# Minibinder variants against a sulfurtransferase

The target is a sulfurtransferase from Candidatus Portiera aleyrodidarum.

Target sequence: MKNKKKIILINKKYIELDSEGYLKYVNDWNPYVGHELAYKEGRKLLSSHWEIILLLRKFYYKYKISPTMIPLINEIKQINYKKGNSIYLLKLFTSKTLESPARIAARIAGLPKPKYCI

Starting binder sequence: NPKEDLIEMGLEAIVDAAAATALKVLQGGMTKKDALKQVRALLDIASKMPGKSRKDVIQHNRDLIKEIKALPPPNN

Backbone model:
Amino acid sequence: MKNKKKIILINKKYIELDSEGYLKYVNDWNPYVGHELAYKEGRKLLSSHWEIILLLRKFYYKYKISPTMIPLINEIKQINYKKGNSIYLLKLFTSKTLESPARIAARIAGLPKPKYCI
Amino acid sequence: NPKEDLIEMGLEAIVDAAAATALKVLQGGMTKKDALKQVRALLDIASKMPGKSRKDVIQHNRDLIKEIKALPPPNN
């Protein structure tokens, strides 16, 4: 197995990813990076995705961790109670491999992998 | 504490498995009836586990049962 750094050019800036596609430095992230990370996975980001992505970044700067599903759902409930559920998140961050929406959203948000996610 | 971490990993796996079951309903790969049976079984497992997240996982699966019931009926 090869542990290669990935360096990609986004908006005239070189951005480093780890071997799993996660942003290596949280502060390299901006909305253009977020768009590119999603695009590489074949995802189009709508306003509802951006709500979750920006919520995740706010959570990270407050708590210094990425939330798993339940803390993420609870944070969404504080903004809009009806959106705070797993089906909503699954619709936004769908995976053929059944990857957790919290993990997918964290990757696109340029945040570390949530603890306890497989 | 490794024992506590393993318990919390198990509880998170229950959340992930319940969510995956709901996704199968959304994708047409499972009936609502079978999905509800599966999510209830996962809820039962969580109810017998210790851990800090136990109550939250139980509530999550109860909420998910309500959400699955609210999905449109399957086509015949």

Every structure and binding outcome here comes from computation, not from experimental measurement.

## Aspartate 63 to serine

Problem: Asp63, in helix 3 of the starting binder, forms a salt bridge with target Lys77. What happens with serine there?

Solution: Predicted binding is weaker, so the starting design remains the parent. Ser63 makes no lasting target contact, probably because it lacks the charge and reach to pair with lysine.

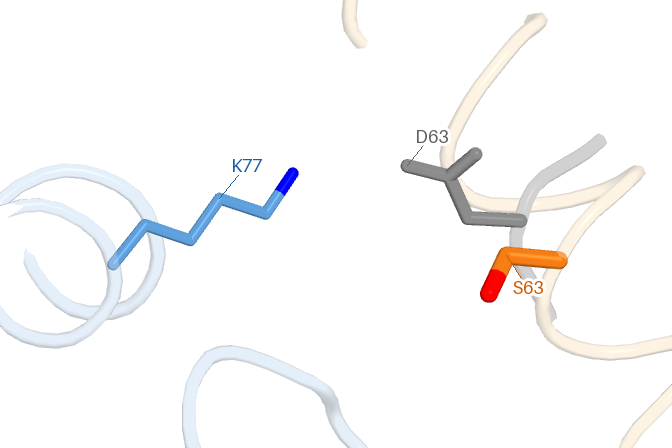
Aspartate 63 to serine, with the old side chain in gray, the new one in orange and target Lys77 in blue. Here and below, any dashes link polar atoms that lie close in one sampled model; a bond that most other predictions lack is treated as absent in the text.

## Methionine 9 to phenylalanine, leucine 26 to proline, aspartate 56 to serine

Problem: In binder helix 1, Met9 touches target Tyr116, and Leu26 meets target Ile87 and Lys91. Asp56, in helix 3, lies against target Ile70. How do these mutations fare together?

Solution: Predicted affinity falls sharply, and no reliable complex emerges. Proline may disrupt helix 1, though its effect is not isolated.

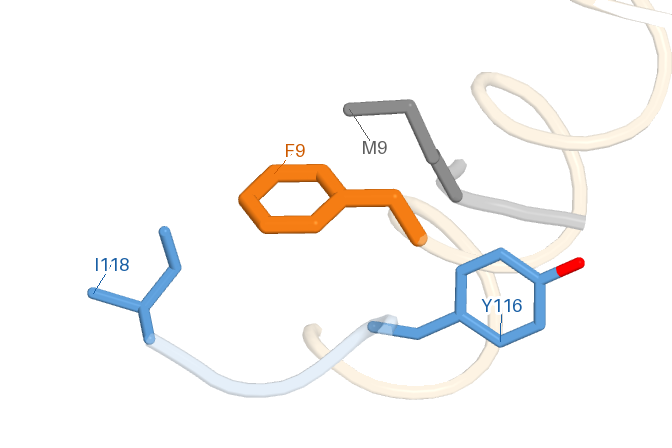
Methionine 9 to phenylalanine, near target Tyr116 and Ile118.

## Asparagine 1 to serine, aspartate 5 to glutamate, alanine 18 to serine

Problem: Binder Asp5, in helix 1, touches and hydrogen bonds to target Tyr116. The terminal Asn1 and helical Ala18 have no regular target partners. What does changing all three do?

Solution: The variant is predicted to bind more tightly and becomes the parent. None of the new residues holds a steady target contact, so the contacts do not explain the gain.

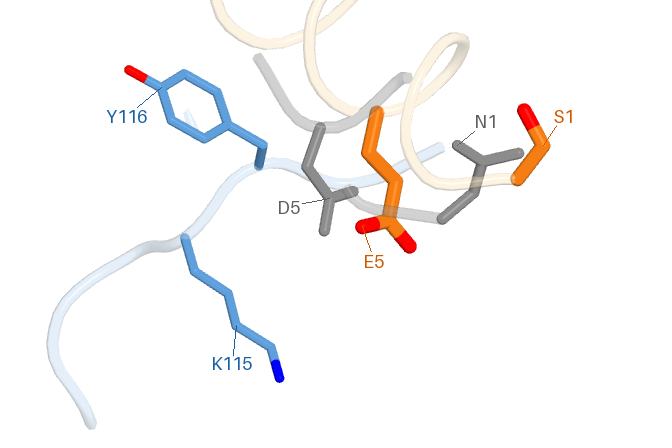
Aspartate 5 to glutamate and asparagine 1 to serine, with target Lys115 and Tyr116.

## Glutamate 67 to tryptophan

Problem: Glu67, in binder helix 3, rests against target Asn85 and Ile87. How does tryptophan compare?

Solution: Predicted binding is much weaker. Trp67 touches only Ile87, and the binder shifts, perhaps to accommodate the bulky ring. Binder Leu26 loses target Lys91 and binder His60 loses target Ile70. New hydrogen bonds to the target's Tyr116 and Ile70 backbone apparently cannot compensate.

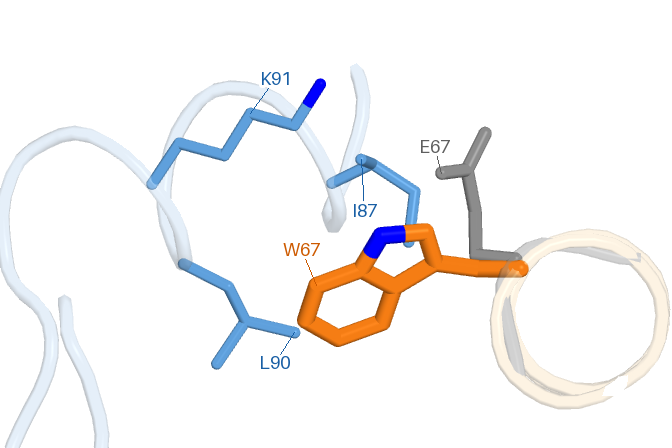
Glutamate 67 to tryptophan near target Ile87, Leu90 and Lys91, with the parent laid onto the new pose.

## Methionine 9 to valine, glutamate 12 to histidine, leucine 23 to isoleucine

Problem: Along binder helix 1, Met9 touches target Tyr116, and Leu23 touches target Leu90 and Leu98. Binder Glu12 contacts Tyr116 and hydrogen bonds to the target's Thr68 and Met69 backbone. What follows from replacing all three?

Solution: Predicted affinity drops steeply, leaving the binder's placement uncertain. Valine and isoleucine branch near the backbone and may strain the helix, while histidine may miss glutamate's hydrogen bonds. These effects cannot be separated.

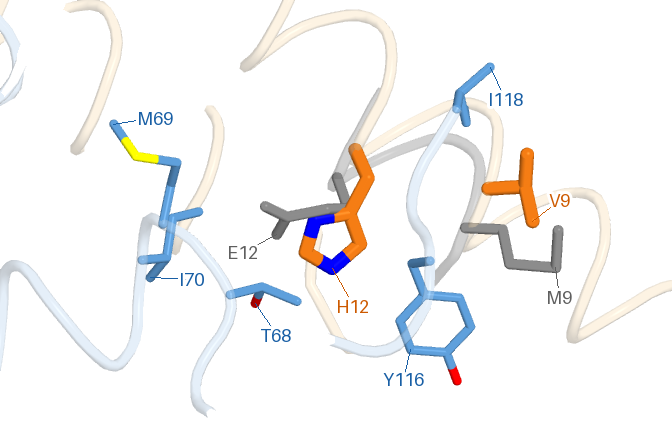
Glutamate 12 to histidine and methionine 9 to valine, near target Thr68, Met69 and Tyr116.

## Alanine 22 to valine

Problem: Ala22, in binder helix 1, only grazes target Ile87 and Leu90. What does the larger valine do?

Solution: The variant is predicted to bind far more weakly, with no dependable bound structure. Alanine's small size probably lets the helix approach the target, whereas valine may crowd it.

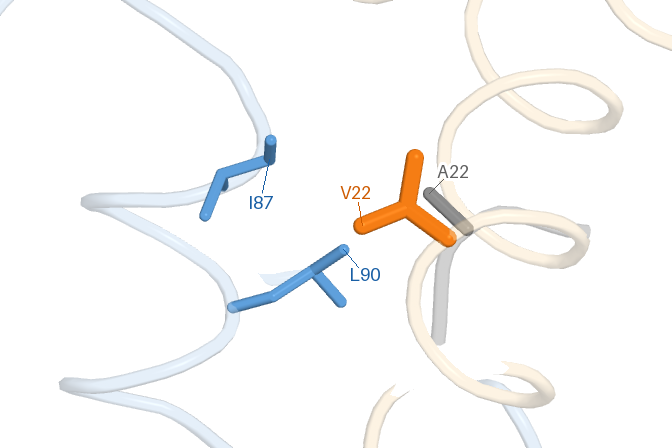
Alanine 22 to valine, beside target Ile87 and Leu90.

## Alanine 22 to leucine, leucine 26 to phenylalanine, leucine 64 to histidine

Problem: Binder Ala22 sits by target Ile87 and Leu90, binder Leu26 touches target Lys91, and Leu64 in binder helix 3 meets Ile87. How does this combination fare?

Solution: Predicted binding is far weaker, and the complex cannot be modelled reliably. Crowding at position 22 would fit the valine result, but the bulkier Phe26 or more polar His64 could also contribute.

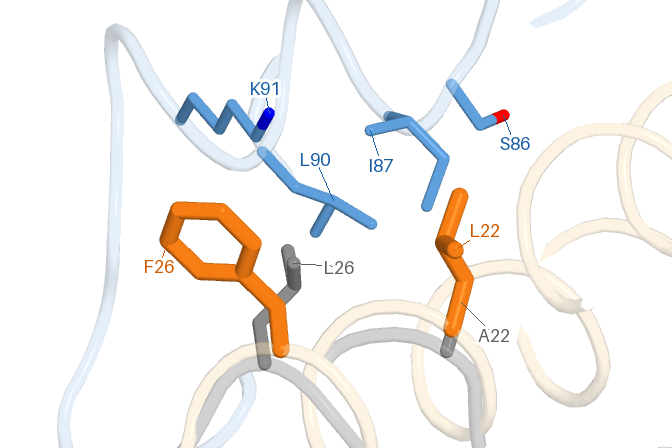
Leucine 26 to phenylalanine and alanine 22 to leucine, laid onto the parent's pose near target Ile87, Leu90 and Lys91.

## Methionine 9 to tyrosine

Problem: Met9, in binder helix 1, lies against target Tyr116. What happens when it alone becomes tyrosine?

Solution: Predicted affinity falls. Tyr9 keeps Tyr116 and adds target Ile118, and binder Val57 reaches target Ile70, but binder Glu12 loses its hydrogen bond to the target's Met69 backbone. A rigid ring may fit less comfortably than flexible methionine.

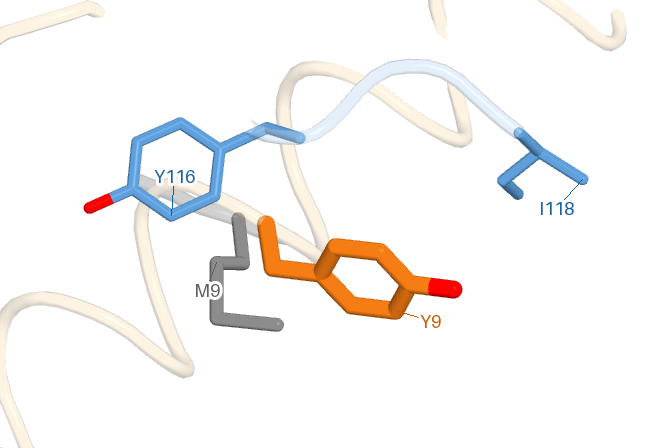
Methionine 9 to tyrosine, with target Tyr116 and Ile118.

## Glycine 29 to lysine

Problem: Gly29 lies in the loop after binder helix 1, without a steady target contact. Does lysine there matter?

Solution: Predicted binding is much stronger, and this variant becomes the parent. Lys29 has no steady contact either. Binder Leu23 gains target Ser95, while binder Glu12 loses its bond to the target's Met69 backbone. These changes hardly explain the gain; replacing a flexible glycine may steady the loop.

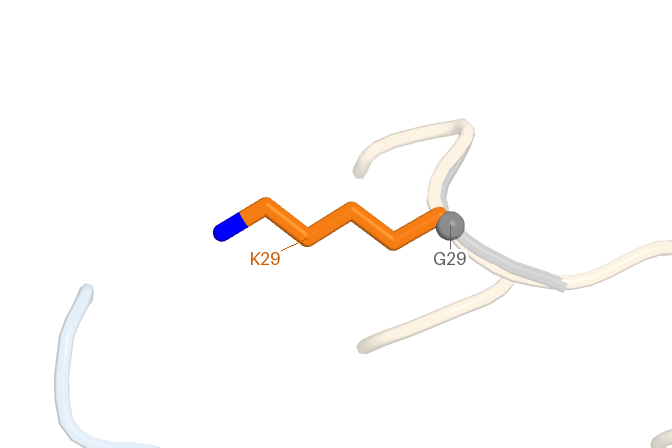
Glycine 29 to lysine, with no target residue close enough to draw.

## Aspartate 16 to leucine

Problem: Asp16, in binder helix 1, brushes target Met69, Ser100, Tyr116 and Cys117. How does hydrophobic leucine compare?

Solution: Predicted affinity is about the same, so the parent stays. Leu16 settles against Met69 and Ser100, but other contacts rearrange, and binder Glu12 trades its hydrogen bond with target Thr68 for one with the Met69 backbone. Gains and losses may cancel.

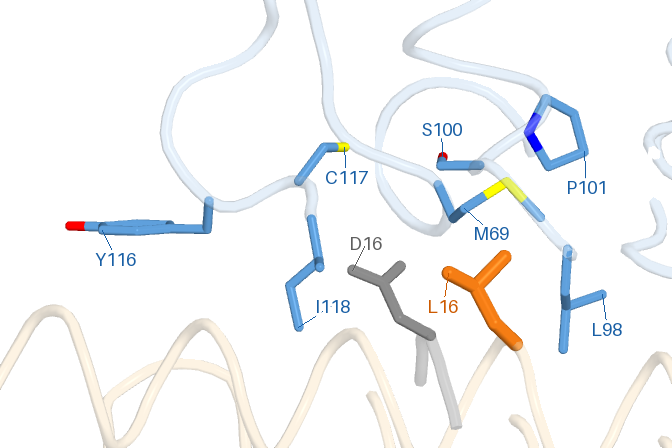
Aspartate 16 to leucine, among target Met69, Ser100, Tyr116 and Cys117.

## Alanine 19 to aspartate

Problem: Ala19, in binder helix 1, touches target Leu90. What does a charged aspartate do here?

Solution: Predicted affinity rises, and the mutation is carried forward. Asp19 keeps Leu90 and hydrogen bonds to target Ser86, while binder Leu26 gains target Ile87. The short carboxylate seems well placed for the serine hydroxyl, which may outweigh losing the Glu12 bond to target Thr68 and the Val15 contact with target Met69.

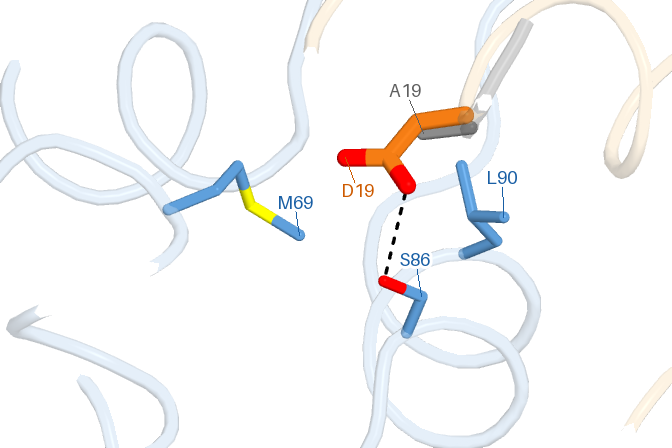
Alanine 19 to aspartate, with target Met69, Ser86 and Leu90.

## Lysine 52 to phenylalanine

Problem: Lys52, in a binder loop, has no regular target partner. What does phenylalanine change?

Solution: Predicted binding is essentially unchanged, and the parent is kept. Phe52 also finds no partner, so its ring probably adds little to the interface.

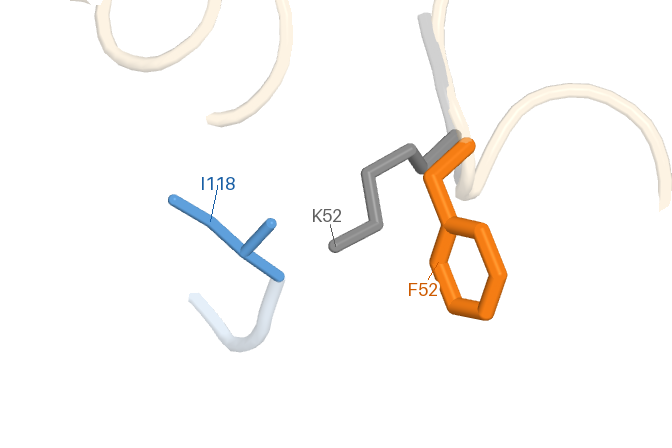
Lysine 52 to phenylalanine, with target Ile118.

## Valine 15 to leucine

Problem: Val15, in binder helix 1, sits against target Ile70. How does the longer leucine fare?

Solution: This variant is predicted to bind more weakly. Leu15 reaches target Met69 as well as Ile70, but binder Glu12 loses target Thr68 and binder His60 loses Ile70. The extra bulk may push these neighbors away from the target.

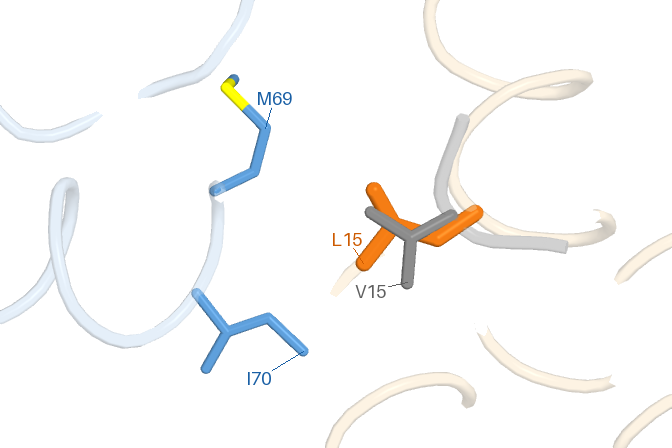
Valine 15 to leucine, beside target Met69 and Ile70.

## Glutamate 8 to methionine

Problem: Glu8, in binder helix 1, makes only glancing contact with target Tyr116. What does methionine do?

Solution: Predicted affinity holds about level, and the parent stays. Met8 contacts target Tyr116, Cys117 and Ile118, and binder Ser53 also reaches Ile118. This patch may be too exposed for added packing to matter.

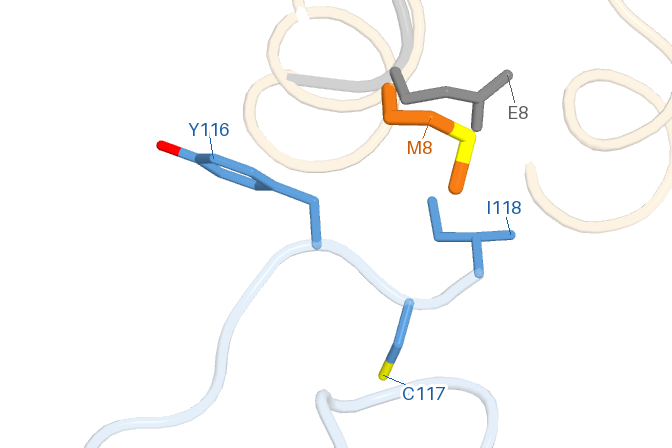
Glutamate 8 to methionine, with target Tyr116, Cys117 and Ile118.

## Glutamate 12 to glutamine

Problem: Glu12, in binder helix 1, now rests against target Thr68 and Tyr116. What happens when glutamine removes its charge?

Solution: Predicted binding is much the same, so Glu12 is retained. Gln12 keeps both partners and hydrogen bonds to Thr68, suggesting that shape matters more than charge here.

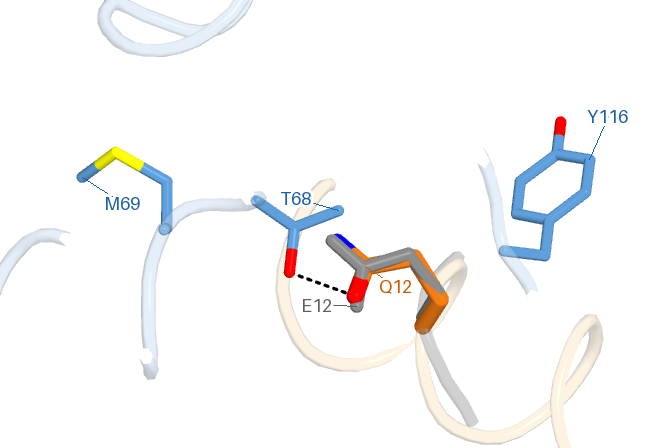
Glutamate 12 to glutamine, near target Thr68, Met69 and Tyr116.

## Leucine 23 to tyrosine

Problem: Leu23, in binder helix 1, nestles among target Leu90, Ser95 and Leu98. How does tyrosine compare?

Solution: Predicted binding is weaker. Tyr23 keeps both leucines and trades Ser95 for target Thr94. Although binder Asp63 regains its salt bridge, binder Lys24, Gln27 and Leu71 lose target Leu98, Ser95 and Ile87, respectively. The larger ring probably disturbs the surrounding fit.

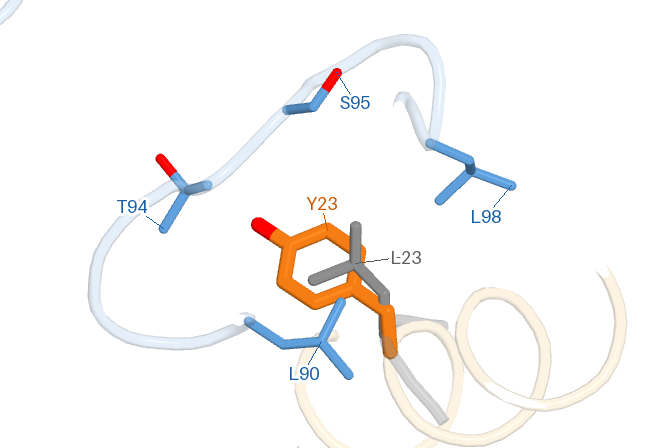
Leucine 23 to tyrosine, among target Leu90, Thr94, Ser95 and Leu98.

## Lysine 24 to methionine, leucine 26 to arginine, leucine 64 to alanine

Problem: In binder helix 1, Lys24 touches target Leu98, and Leu26 meets target Ile87, Leu90 and Lys91. Leu64, in helix 3, skims target Ser86 and Ile87. What do these mutations do together?

Solution: Predicted affinity falls greatly, and no trustworthy placement results. Arginine may suit a hydrophobic patch beside a lysine poorly, but no single mutation can be blamed.

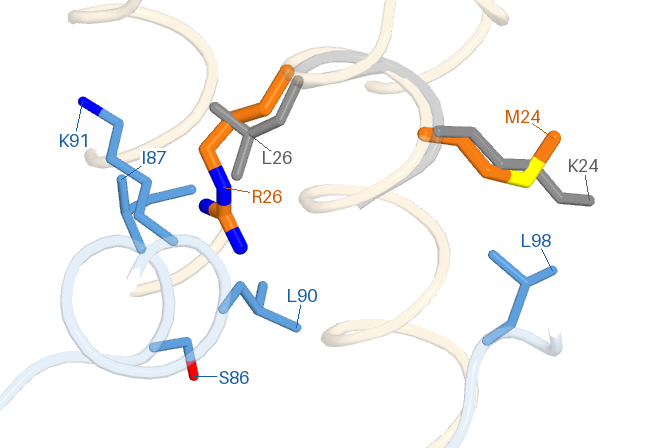
Leucine 26 to arginine and lysine 24 to methionine, laid onto the parent's pose near target Ile87, Leu90, Lys91 and Leu98.

## Glutamate 4 to tryptophan

Problem: Glu4, early in binder helix 1, makes no lasting target contact. What does tryptophan do there?

Solution: Predicted affinity scarcely moves, and the parent stands. Trp4 gains no steady contact, probably because it lies too far from the target.

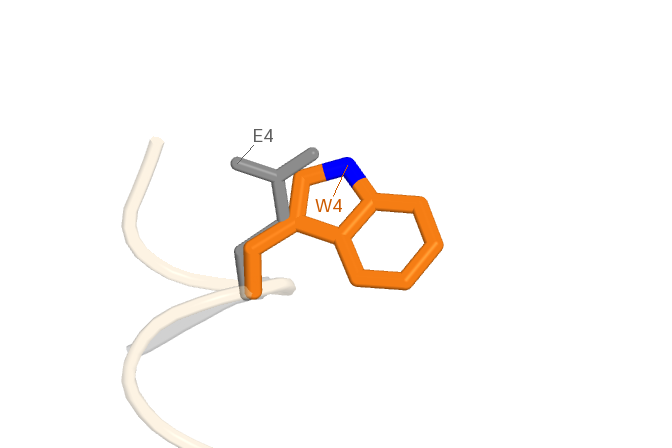
Glutamate 4 to tryptophan, with no target residue near enough to show.

## The resulting design and what the predictions favor

The best design carries asparagine 1 to serine, aspartate 5 to glutamate, alanine 18 to serine, alanine 19 to aspartate and glycine 29 to lysine. It is predicted to bind far more tightly than the starting binder.

Final binder sequence: SPKEELIEMGLEAIVDASDATALKVLQGKMTKKDALKQVRALLDIASKMPGKSRKDVIQHNRDLIKEIKALPPPNN

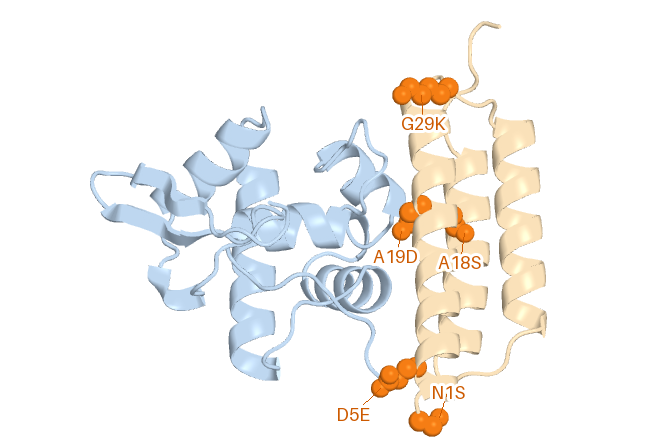
The final complex, with the target in pale blue, the binder in pale orange and side chains that differ from the start as orange spheres.

Binder helix 1 carries most of the modelled interface. The predictions favor moderately sized hydrophobic side chains along it: Met9 on target Tyr116, Val15 on target Ile70, and Leu23 and Leu26 across the target's Ile87, Leu90 and Leu98 patch. They also favor a small alanine at position 22 and lysine over glycine at loop position 29.

Polar residues complete the fit. Binder Asp19 and His60 hydrogen bond to target Ser86, binder Asp16 pairs with target Arg103, and binder Gln27 and Glu67 bond to the target backbone at Ser95 and Ile87. Position 12 accepts glutamate or glutamine. Aspartate is preferred to serine at 63, although its salt bridge comes and goes.

The predictions argue against extra bulk at binder positions 15, 22, 23 and 67, and against tyrosine at 9. They favor side chains that fit among their neighbors over those that simply touch more of the target.